A protein surface that mixes oily side chains with charged ones poses a double problem: a binder must cover the nonpolar patches while leaving each charge either a partner or access to water. The site considered here, on a phosphopantetheine binding protein, spreads such a mixture across helices and loops.

Target sequence: MDSLGHDIAKLWAQHLECAEVGVDDDFFTLGGNSLSGIKIIDQVAEEYGVRLSVRDFYLAQTPARVAALIEQGRAAA

Starting antibody Fv: VH: EVQLVQSGAEVKKPGSSVKVSCKASGYTISESFTHWVRQAPGQSLEWIGYIYAKAGITDYNQKFKNRATLTVDNPTNTAYMELSSLRSEDTAFYYCVNMEIEGDYWGQGTLVTVSS VL: DIQLTQSPSTLSASVGDRVTITCRASESNSDFDYIEITWFQQKPGKAPKLLMYANDKLQSGVPSRFSGSGSGTEFTLTISSLQPDDFATYYCQQDDWPKYSFGQGTKVEVK

Here is the predicted structure of the unmutated complex.
Amino acid sequence: MDSLGHDIAKLWAQHLECAEVGVDDDFFTLGGNSLSGIKIIDQVAEEYGVRLSVRDFYLAQTPARVAALIEQGRAAA
Amino acid sequence: EVQLVQSGAEVKKPGSSVKVSCKASGYTISESFTHWVRQAPGQSLEWIGYIYAKAGITDYNQKFKNRATLTVDNPTNTAYMELSSLRSEDTAFYYCVNMEIEGDYWGQGTLVTVSS
Amino acid sequence: DIQLTQSPSTLSASVGDRVTITCRASESNSDFDYIEITWFQQKPGKAPKLLMYANDKLQSGVPSRFSGSGSGTEFTLTISSLQPDDFATYYCQQDDWPKYSFGQGTKVEVK
């Protein structure tokens, strides 16, 4: 969790053009929107082999929760 | 337990406004998206808009953008939907909805009847 | 600005029948070119109930006779063996989070 959550926080920082993103920071408070969300979903699918649903991604709201969804998706594969 | 409890039925005249309340329990309403959806009797569902107060964002179906106003009152943990310039076609059940990963939570619905 | 059209609008069926409902999305001038569909069941006088999301993911507590499929602009909800509890109206919803649109509904009624 800790390592993957930090990796996801870096994706958020890149796509939201933020200097630093914590693993518990809210995607929408940082200025996230549908375009940045879809780009992150696409990058996660490419890098981790898991395509998150739009609904699950947005309801997770934080890098830590997104990382948990990625781990769930990899375990089910 | 998550619950959404809405205000009671309303009868309104054309041209007036209505404000429907949606009180949340079991979670902090400002920290998730609250959607509003309506359904005229015998008709399909129609999305009105959402509010996510934590981030200060709202958005509306274009059809309602100039007549609907969504707000949240944090002290009472209550969301509000106000619809102005009412017409007879605004007669519908109005629902507040919190959508969660493990399922959706819908208010019980508020019937708003617009008649002269 | 995606519009959803369901077919059929009304479907008459008997208990035990295989039922298929189609939801077709119109293409629009959006940056967003992939579509996820959520399916709801609604009975008279009740709020809609979530059945499926992300095209084919079954909501917890929903019977396995419900399944979803589709991609691109065409999506289906299938009930493999209709039960008495399944006579209801079914709505597809496009999840262009945080915006939504709903199909016009498909009423499944007793033949």
């Amino acid at each position: 969790m800790d390592s993957l959550g930090h990796d996801i926080a870096k994706l958020w920082a890149q796509h939201l053009e933020c200097a630093e993103v914590g693993v518990d920071d809210d995607f929408f408070t940082l200025g996230g929107n549908s375009l940045s969300g879809i780009k992150i979903i696409d990058q996660v699918a490419e890098e981790y082999g898991v395509r998150l649903s739009v609904r699950d991604f947005y309801l997770a709201q934080t890098p830590a929760r997104v990382a948990a969804l990625i781990e769930q998706g990899r375990a089910a594969a | 337990e998550v619950q959404l409890v809405q205000s009671g039925a309303e009868v309104k005249k054309p041209g007036s406004s209505v404000k429907v309340s949606c009180k949340a329990s079991g979670y902090t309403i400002s920290e998730s998206f609250t959607h509003w959806v309506r359904q005229a009797p015998g008709q399909s569902l129609e999305w009105i808009g959402y509010i996510y107060a934590k981030a200060g964002i709202t958005d509306y179906n274009q059809k309602f953008k100039n007549r609907a106003t969504l707000t949240v009152d944090n002290p009472t943990n209550t969301a509000y939907m106000e619809l102005s310039s009412l017409r007879s076609e605004d007669t519908a059940f109005y629902y507040c909805v919190n959508m969660e990963i493990e399922g959706d939570y819908w208010g019980q619905g508020t019937l708003v009847t617009v008649s002269s | 600005d995606i519009q959803l059209t369901q077919s059929p609008s009304t479907l008459s069926a008997s208990v035990g029948d295989r039922v298929t409902i189609t939801c077709r999305a119109s293409e629009s001038n959006s940056d967003f070119d992939y579509i996820e569909i959520t399916w709801f069941q609604q009975k008279p006088g009740k709020a809609p109930k979530l059945l499926m999301y992300a095209n084919d993911k079954l909501q917890s507590g929903v019977p396995s006779r419900f399944s979803g499929s589709g991609s691109g602009t065409e999506f289906t909800l299938t009930i493999s063996s209709l039960q008495p509890d399944d006579f209801a109206t079914y709505y597809c919803q496009q999840d262009d989070w945080p915006k939504y649109s709903f199909g016009q509904g498909t009423k499944v009624e007793v033949k």

The structures are computed rather than measured, so read every effect on binding as a prediction. HC and LC mark the antibody's heavy and light chains, and residues without either label belong to the target. Numbering is sequential along each chain. Each step starts from the parent sequence, the best design so far.

## Step 1: LC T38H

LC Thr38, in CDR-L1, has no consistent contact with the target. With histidine there, computed binding stays about level, and the change is not kept. The ring lies against Arg55, and further contacts appear nearby, so touching more of the target does not by itself improve a design.

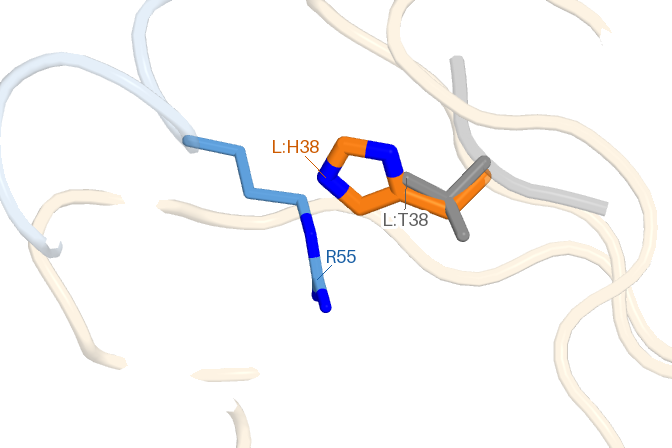
LC T38H beside Arg55, with the old side chain in gray, the new one in orange and the target in blue. Each close-up shows one of several predicted models, with close polar atoms joined by dashes; a bond that most other predictions lack is treated as absent in the text.

## Step 2: HC E100D

HC Glu100, in CDR-H3, only grazes Arg55 and Leu59. Shortening it to aspartate leaves computed binding essentially unchanged, and the parent sequence stands. HC Asp100 hydrogen-bonds to Arg55 through its backbone, which may explain why side-chain length matters little.

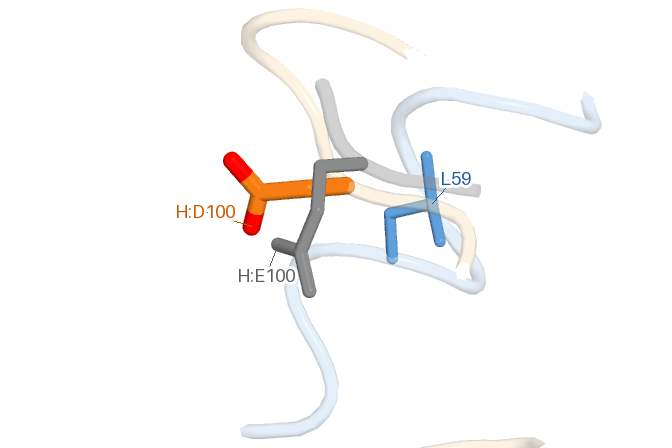
HC E100D, shown with Leu59.

## Step 3: HC Y52F and LC Y34A

HC Tyr52, in CDR-H2, hydrogen-bonds to Asp26 and rests against Asp26 and Phe28. LC Tyr34, in CDR-L1, covers Ile38 and Val54. Computed binding goes down sharply, and both tyrosines stay. No reliable model of the complex emerges. Losing the HC hydroxyl, the LC ring or both could be responsible.

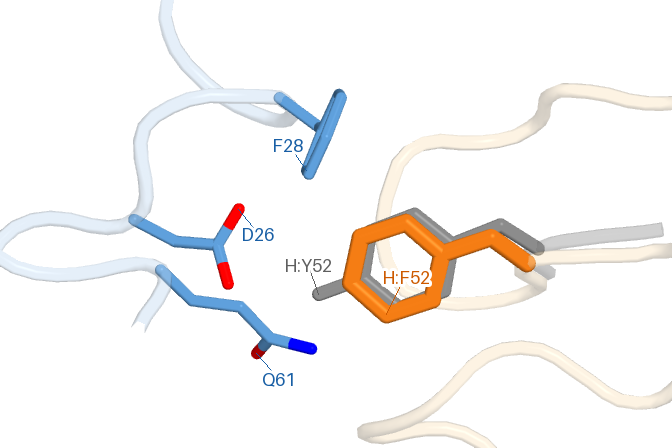
HC Y52F among Asp26, Phe28 and Gln61.

## Step 4: LC Y34F and LC D95E

LC Tyr34 lies against Ile38 and Val54, while LC Asp95, in CDR-L3, brushes Val54 and Arg55. Computed binding holds roughly steady, so neither change is adopted. The phenylalanine keeps the tyrosine's partners, suggesting that this hydroxyl is dispensable. LC Glu95 forms a salt bridge with Arg55, whose benefit may be offset by the cost of stripping water from the charges.

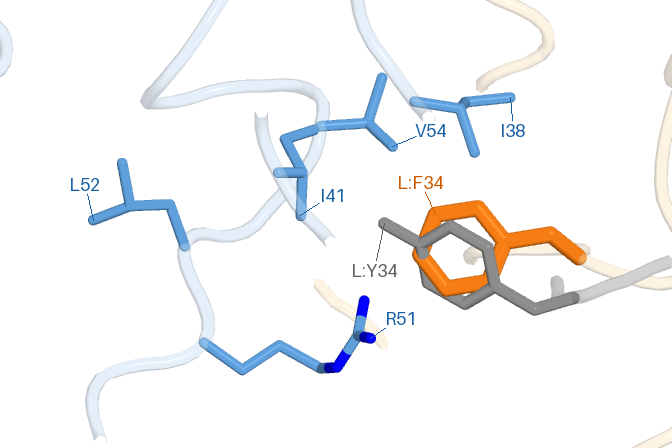
LC Y34F with Ile38, Val54 and neighboring target residues.

## Step 5: HC F33Y and LC Y53G

HC Phe33, in CDR-H1, touches Phe28, and the framework residue LC Tyr53 leans on Arg55. This pair sends computed binding down and is discarded. The variant cannot be placed on the target with confidence. Glycine plausibly removes support for Arg55, although the added HC hydroxyl could also be at fault.

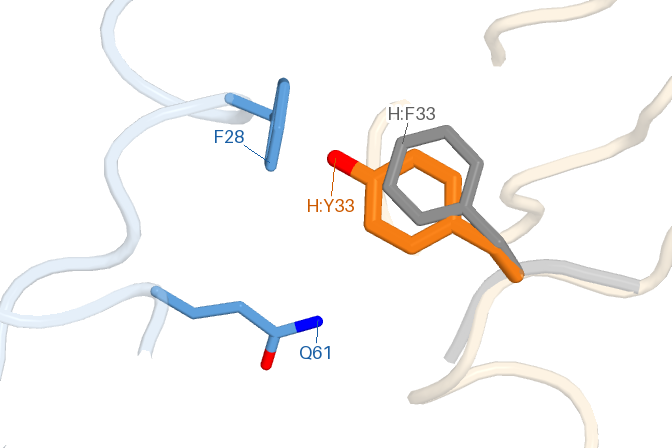
HC F33Y near Phe28 and Gln61, with the variant laid onto the parent's pose.

## Step 6: HC M99P and LC W97F

HC Met99, in CDR-H3, makes only glancing contact with Arg55 and Leu59. LC Trp97, in CDR-L3, rests on Val54, Tyr58 and Leu59. Computed binding goes up, and both changes enter the parent sequence.

HC Pro99 now meets Leu59, and LC Phe97 settles among Phe27, Phe28, Asn33, Ser34, Gly37, Val54, Phe57 and Tyr58. Next door, LC Pro98 gains contact with Tyr58. The smaller ring may fit this largely nonpolar pocket better, and proline may steady CDR-H3, but their contributions cannot be separated.

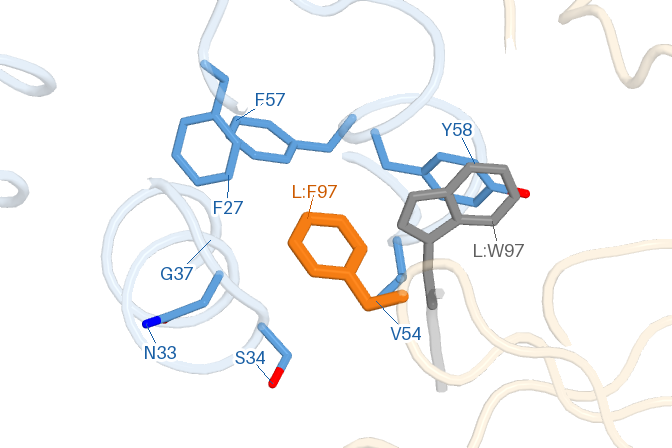
LC W97F among Phe27, Asn33, Ser34, Gly37, Val54, Phe57 and Tyr58.

## Step 7: HC D104A and LC Y100F

HC Asp104, in CDR-H3, forms a salt bridge with Arg55, whereas LC Tyr100, in CDR-L3, hardly reaches Tyr58. Computed binding goes down, and the parent sequence is retained. The alanine only skims Arg55, and the phenylalanine has no lasting contact. HC Ile101 also leaves Leu59. New contacts, including a hydrogen bond from HC His35 to Tyr58, do not compensate. The lost charge pair is the likeliest cause, though it is not tested alone here.

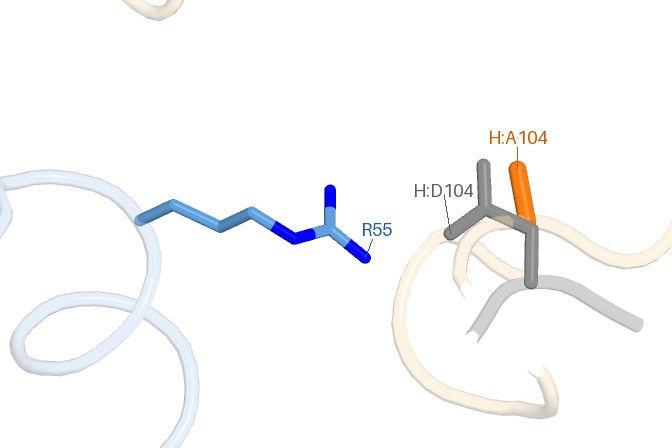
HC D104A next to Arg55.

## Step 8: HC A55Y

HC Ala55, in CDR-H2, sits against Phe28 and Thr29. Tyrosine drives computed binding far down, so alanine remains. The new ring lies on Asp26, while HC Tyr52 loses its hydrogen bond and its packing against Asp26 and Phe28. The position appears too tight for a large residue, which gains a contact at its neighbor's expense.

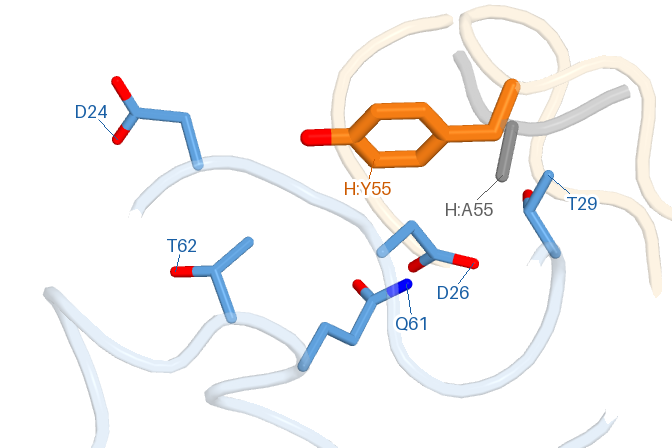
HC A55Y near Asp26, Thr29 and Gln61, with the old binder laid onto the new pose.

## Step 9: HC I57K

HC Ile57, also in CDR-H2, contacts Phe28. There is little movement in computed binding, and the change is not carried forward. Lysine scarcely touches Phe28, and LC Phe97 loses contact with Phe27. This position seems more forgiving, perhaps because a flexible side chain can turn its charge toward water.

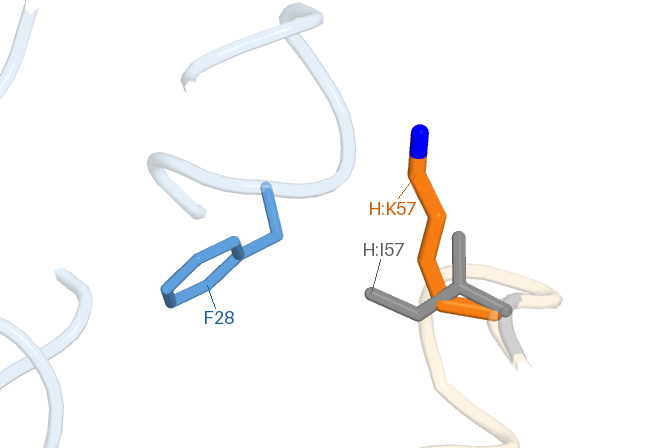
HC I57K alongside Phe28.

## Step 10: LC P98L

LC Pro98, in CDR-L3, rests against Tyr58. With leucine, computed binding goes up, and this variant becomes the parent sequence. LC Leu98 keeps Tyr58 and also reaches Phe28, although HC Phe33 loses its contact with Tyr58. The gain belongs to this single change, probably because the longer nonpolar side chain spans both aromatic rings.

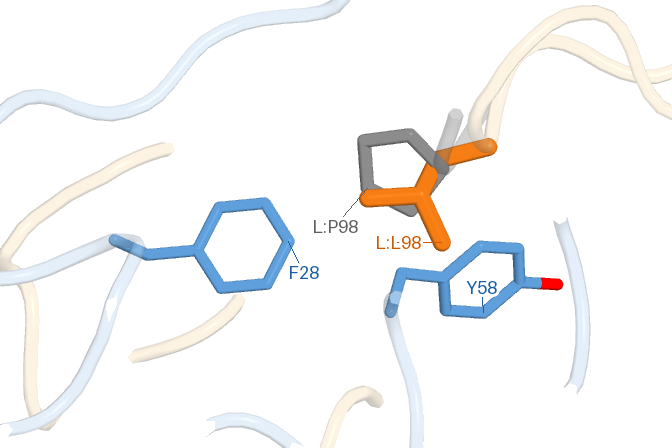
LC P98L with Phe28 and Tyr58.

## Step 11: LC Y34V and LC F97Y

In the current parent, LC Tyr34 merely grazes Arg51, while LC Phe97 contacts Phe28, Asn33, Ser34, Gly37, Val54 and Phe57. Computed binding goes down steeply, and the pair is dropped. The valine makes only faint contacts. LC Tyr97 hydrogen-bonds to the backbone of Gly32 and touches Tyr58, but gives up Gly37, Val54 and Phe57. Satisfying the hydroxyl may pull the ring from its nonpolar seat, though the valine could share the blame.

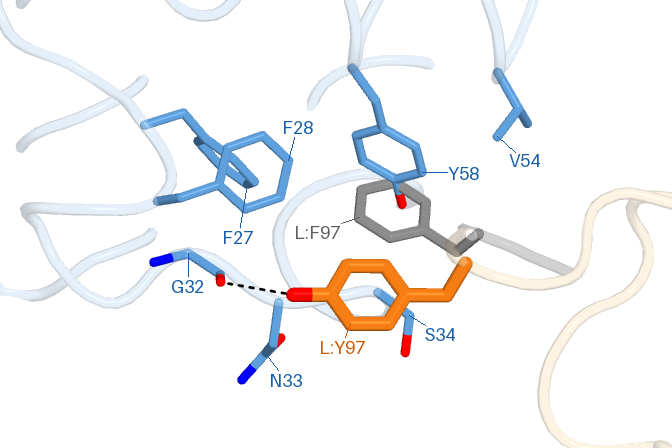
LC F97Y amid target residues including Phe28, Gly32, Val54 and Tyr58.

## Step 12: HC D104K

Lysine replaces HC Asp104, the salt-bridge partner of Arg55. Computed binding goes down by a large margin, and aspartate stays. The lysine makes little contact with Arg55, the backbone of HC Glu100 loses its hydrogen bond to that arginine, and HC Ile101 loses Leu59. Repulsion between like charges probably unsettles the loop. Together with step 7, this argues for a negative charge here.

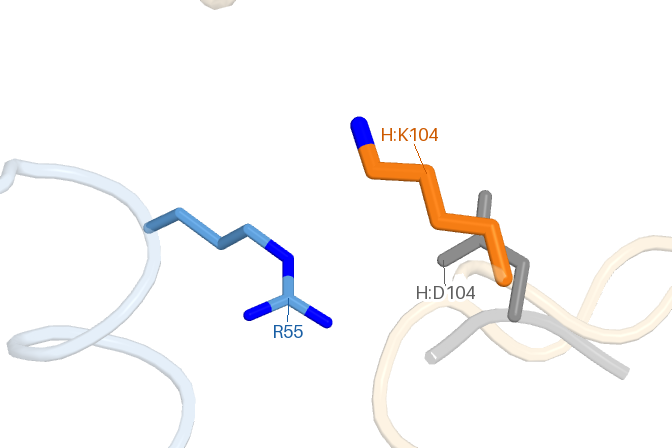
HC D104K beside Arg55.

## Step 13: HC I101V and LC F32D

HC Ile101, in CDR-H3, touches Leu59, and LC Phe32, in CDR-L1, lies on Leu35 and Ile38. Together the changes bring computed binding up, and both join the parent sequence. Valine still contacts Leu59, while the aspartate has no stable partner on the target. These contacts do not explain the gain, and neither change can be credited alone.

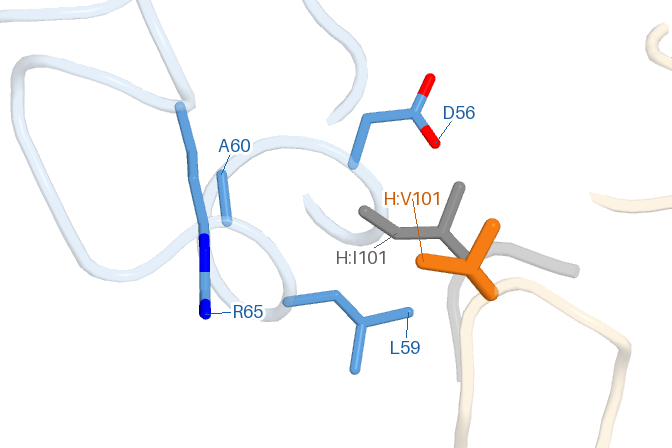
HC I101V near Asp56, Leu59, Ala60 and Arg65.

## Step 14: HC Y52W and LC E36K

HC Tyr52 now hydrogen-bonds to Asp26 and Gln61 and lies against Asp26 and Phe28. LC Glu36, in CDR-L1, touches Ser53 and Val54 and hydrogen-bonds to the Val54 backbone. Computed binding goes far down, leaving the parent sequence in place. The model offers no trustworthy bound arrangement. Tryptophan may be too bulky, and a charged lysine cannot accept a backbone hydrogen bond as glutamate can, so either change could do the damage.

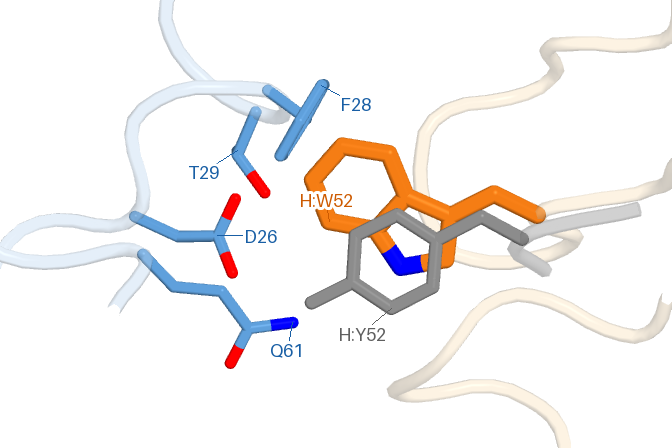
HC Y52W near Asp26, Phe28, Thr29 and Gln61, with the variant laid onto the parent's pose.

## Step 15: HC V101I and LC F97W

Both changes restore starting residues. HC Val101 touches Leu59, and LC Phe97 occupies the pocket that includes Phe27, Gly37, Val54 and Phe57. Computed binding goes down, so neither is kept. Isoleucine additionally reaches Ala60 and Leu69, and tryptophan keeps the pocket contacts while adding Asn33. The contacts alone do not account for the decline. A poorer fit of one or both larger residues would agree with steps 6 and 13.

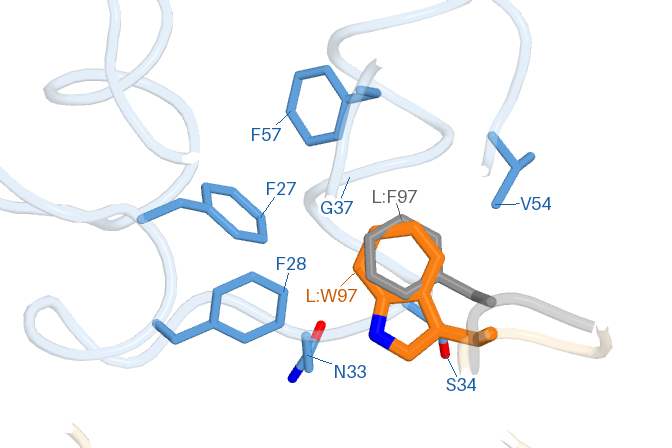
LC F97W among Phe27, Phe28, Asn33, Ser34, Gly37, Val54 and Phe57.

## The resulting design

The best design overall is the parent sequence from step 13, carrying HC M99P, HC I101V, LC F32D, LC W97F and LC P98L. Its computed binding is far above that of the start, and its interface is modeled with confidence.

Final sequence: VH: EVQLVQSGAEVKKPGSSVKVSCKASGYTISESFTHWVRQAPGQSLEWIGYIYAKAGITDYNQKFKNRATLTVDNPTNTAYMELSSLRSEDTAFYYCVNPEVEGDYWGQGTLVTVSS VL: DIQLTQSPSTLSASVGDRVTITCRASESNSDDDYIEITWFQQKPGKAPKLLMYANDKLQSGVPSRFSGSGSGTEFTLTISSLQPDDFATYYCQQDDFLKYSFGQGTKVEVK

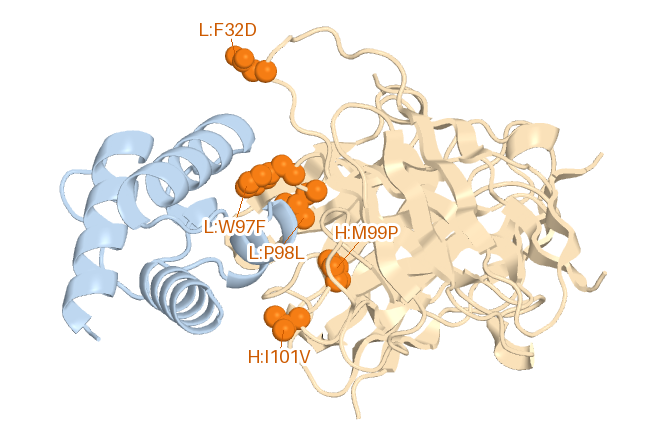
The final complex, with the target in pale blue, the binder in pale orange and side chains that differ from the start as orange spheres.

## What this target wants

The predictions favor a well-fitted nonpolar center: phenylalanine at LC 97 in the pocket around Gly37, Val54 and Phe57, and leucine at LC 98 across Phe28 and Tyr58. HC Phe33 and a small residue at HC 55 also cover Phe28, while HC Val101 meets Leu59. Of the retained changes, only LC P98L is supported on its own, since the others arrive in pairs.

Around that center, the models favor matched polar partners, most clearly an acidic residue at HC 104 for Arg55. They also support keeping HC Tyr52 for Asp26 and Gln61, LC Glu36 for the Val54 backbone, and LC Tyr53 for Arg55 and Asp56, although these are changed only in pairs. HC Lys54 forms a salt bridge with Asp26, but its importance is untested.

The predictions argue against a positive charge at HC 104, a bulky ring at HC 55 and, less certainly, tyrosine or tryptophan at LC 97. On this surface, they reward suitable size and charge more consistently than added contacts.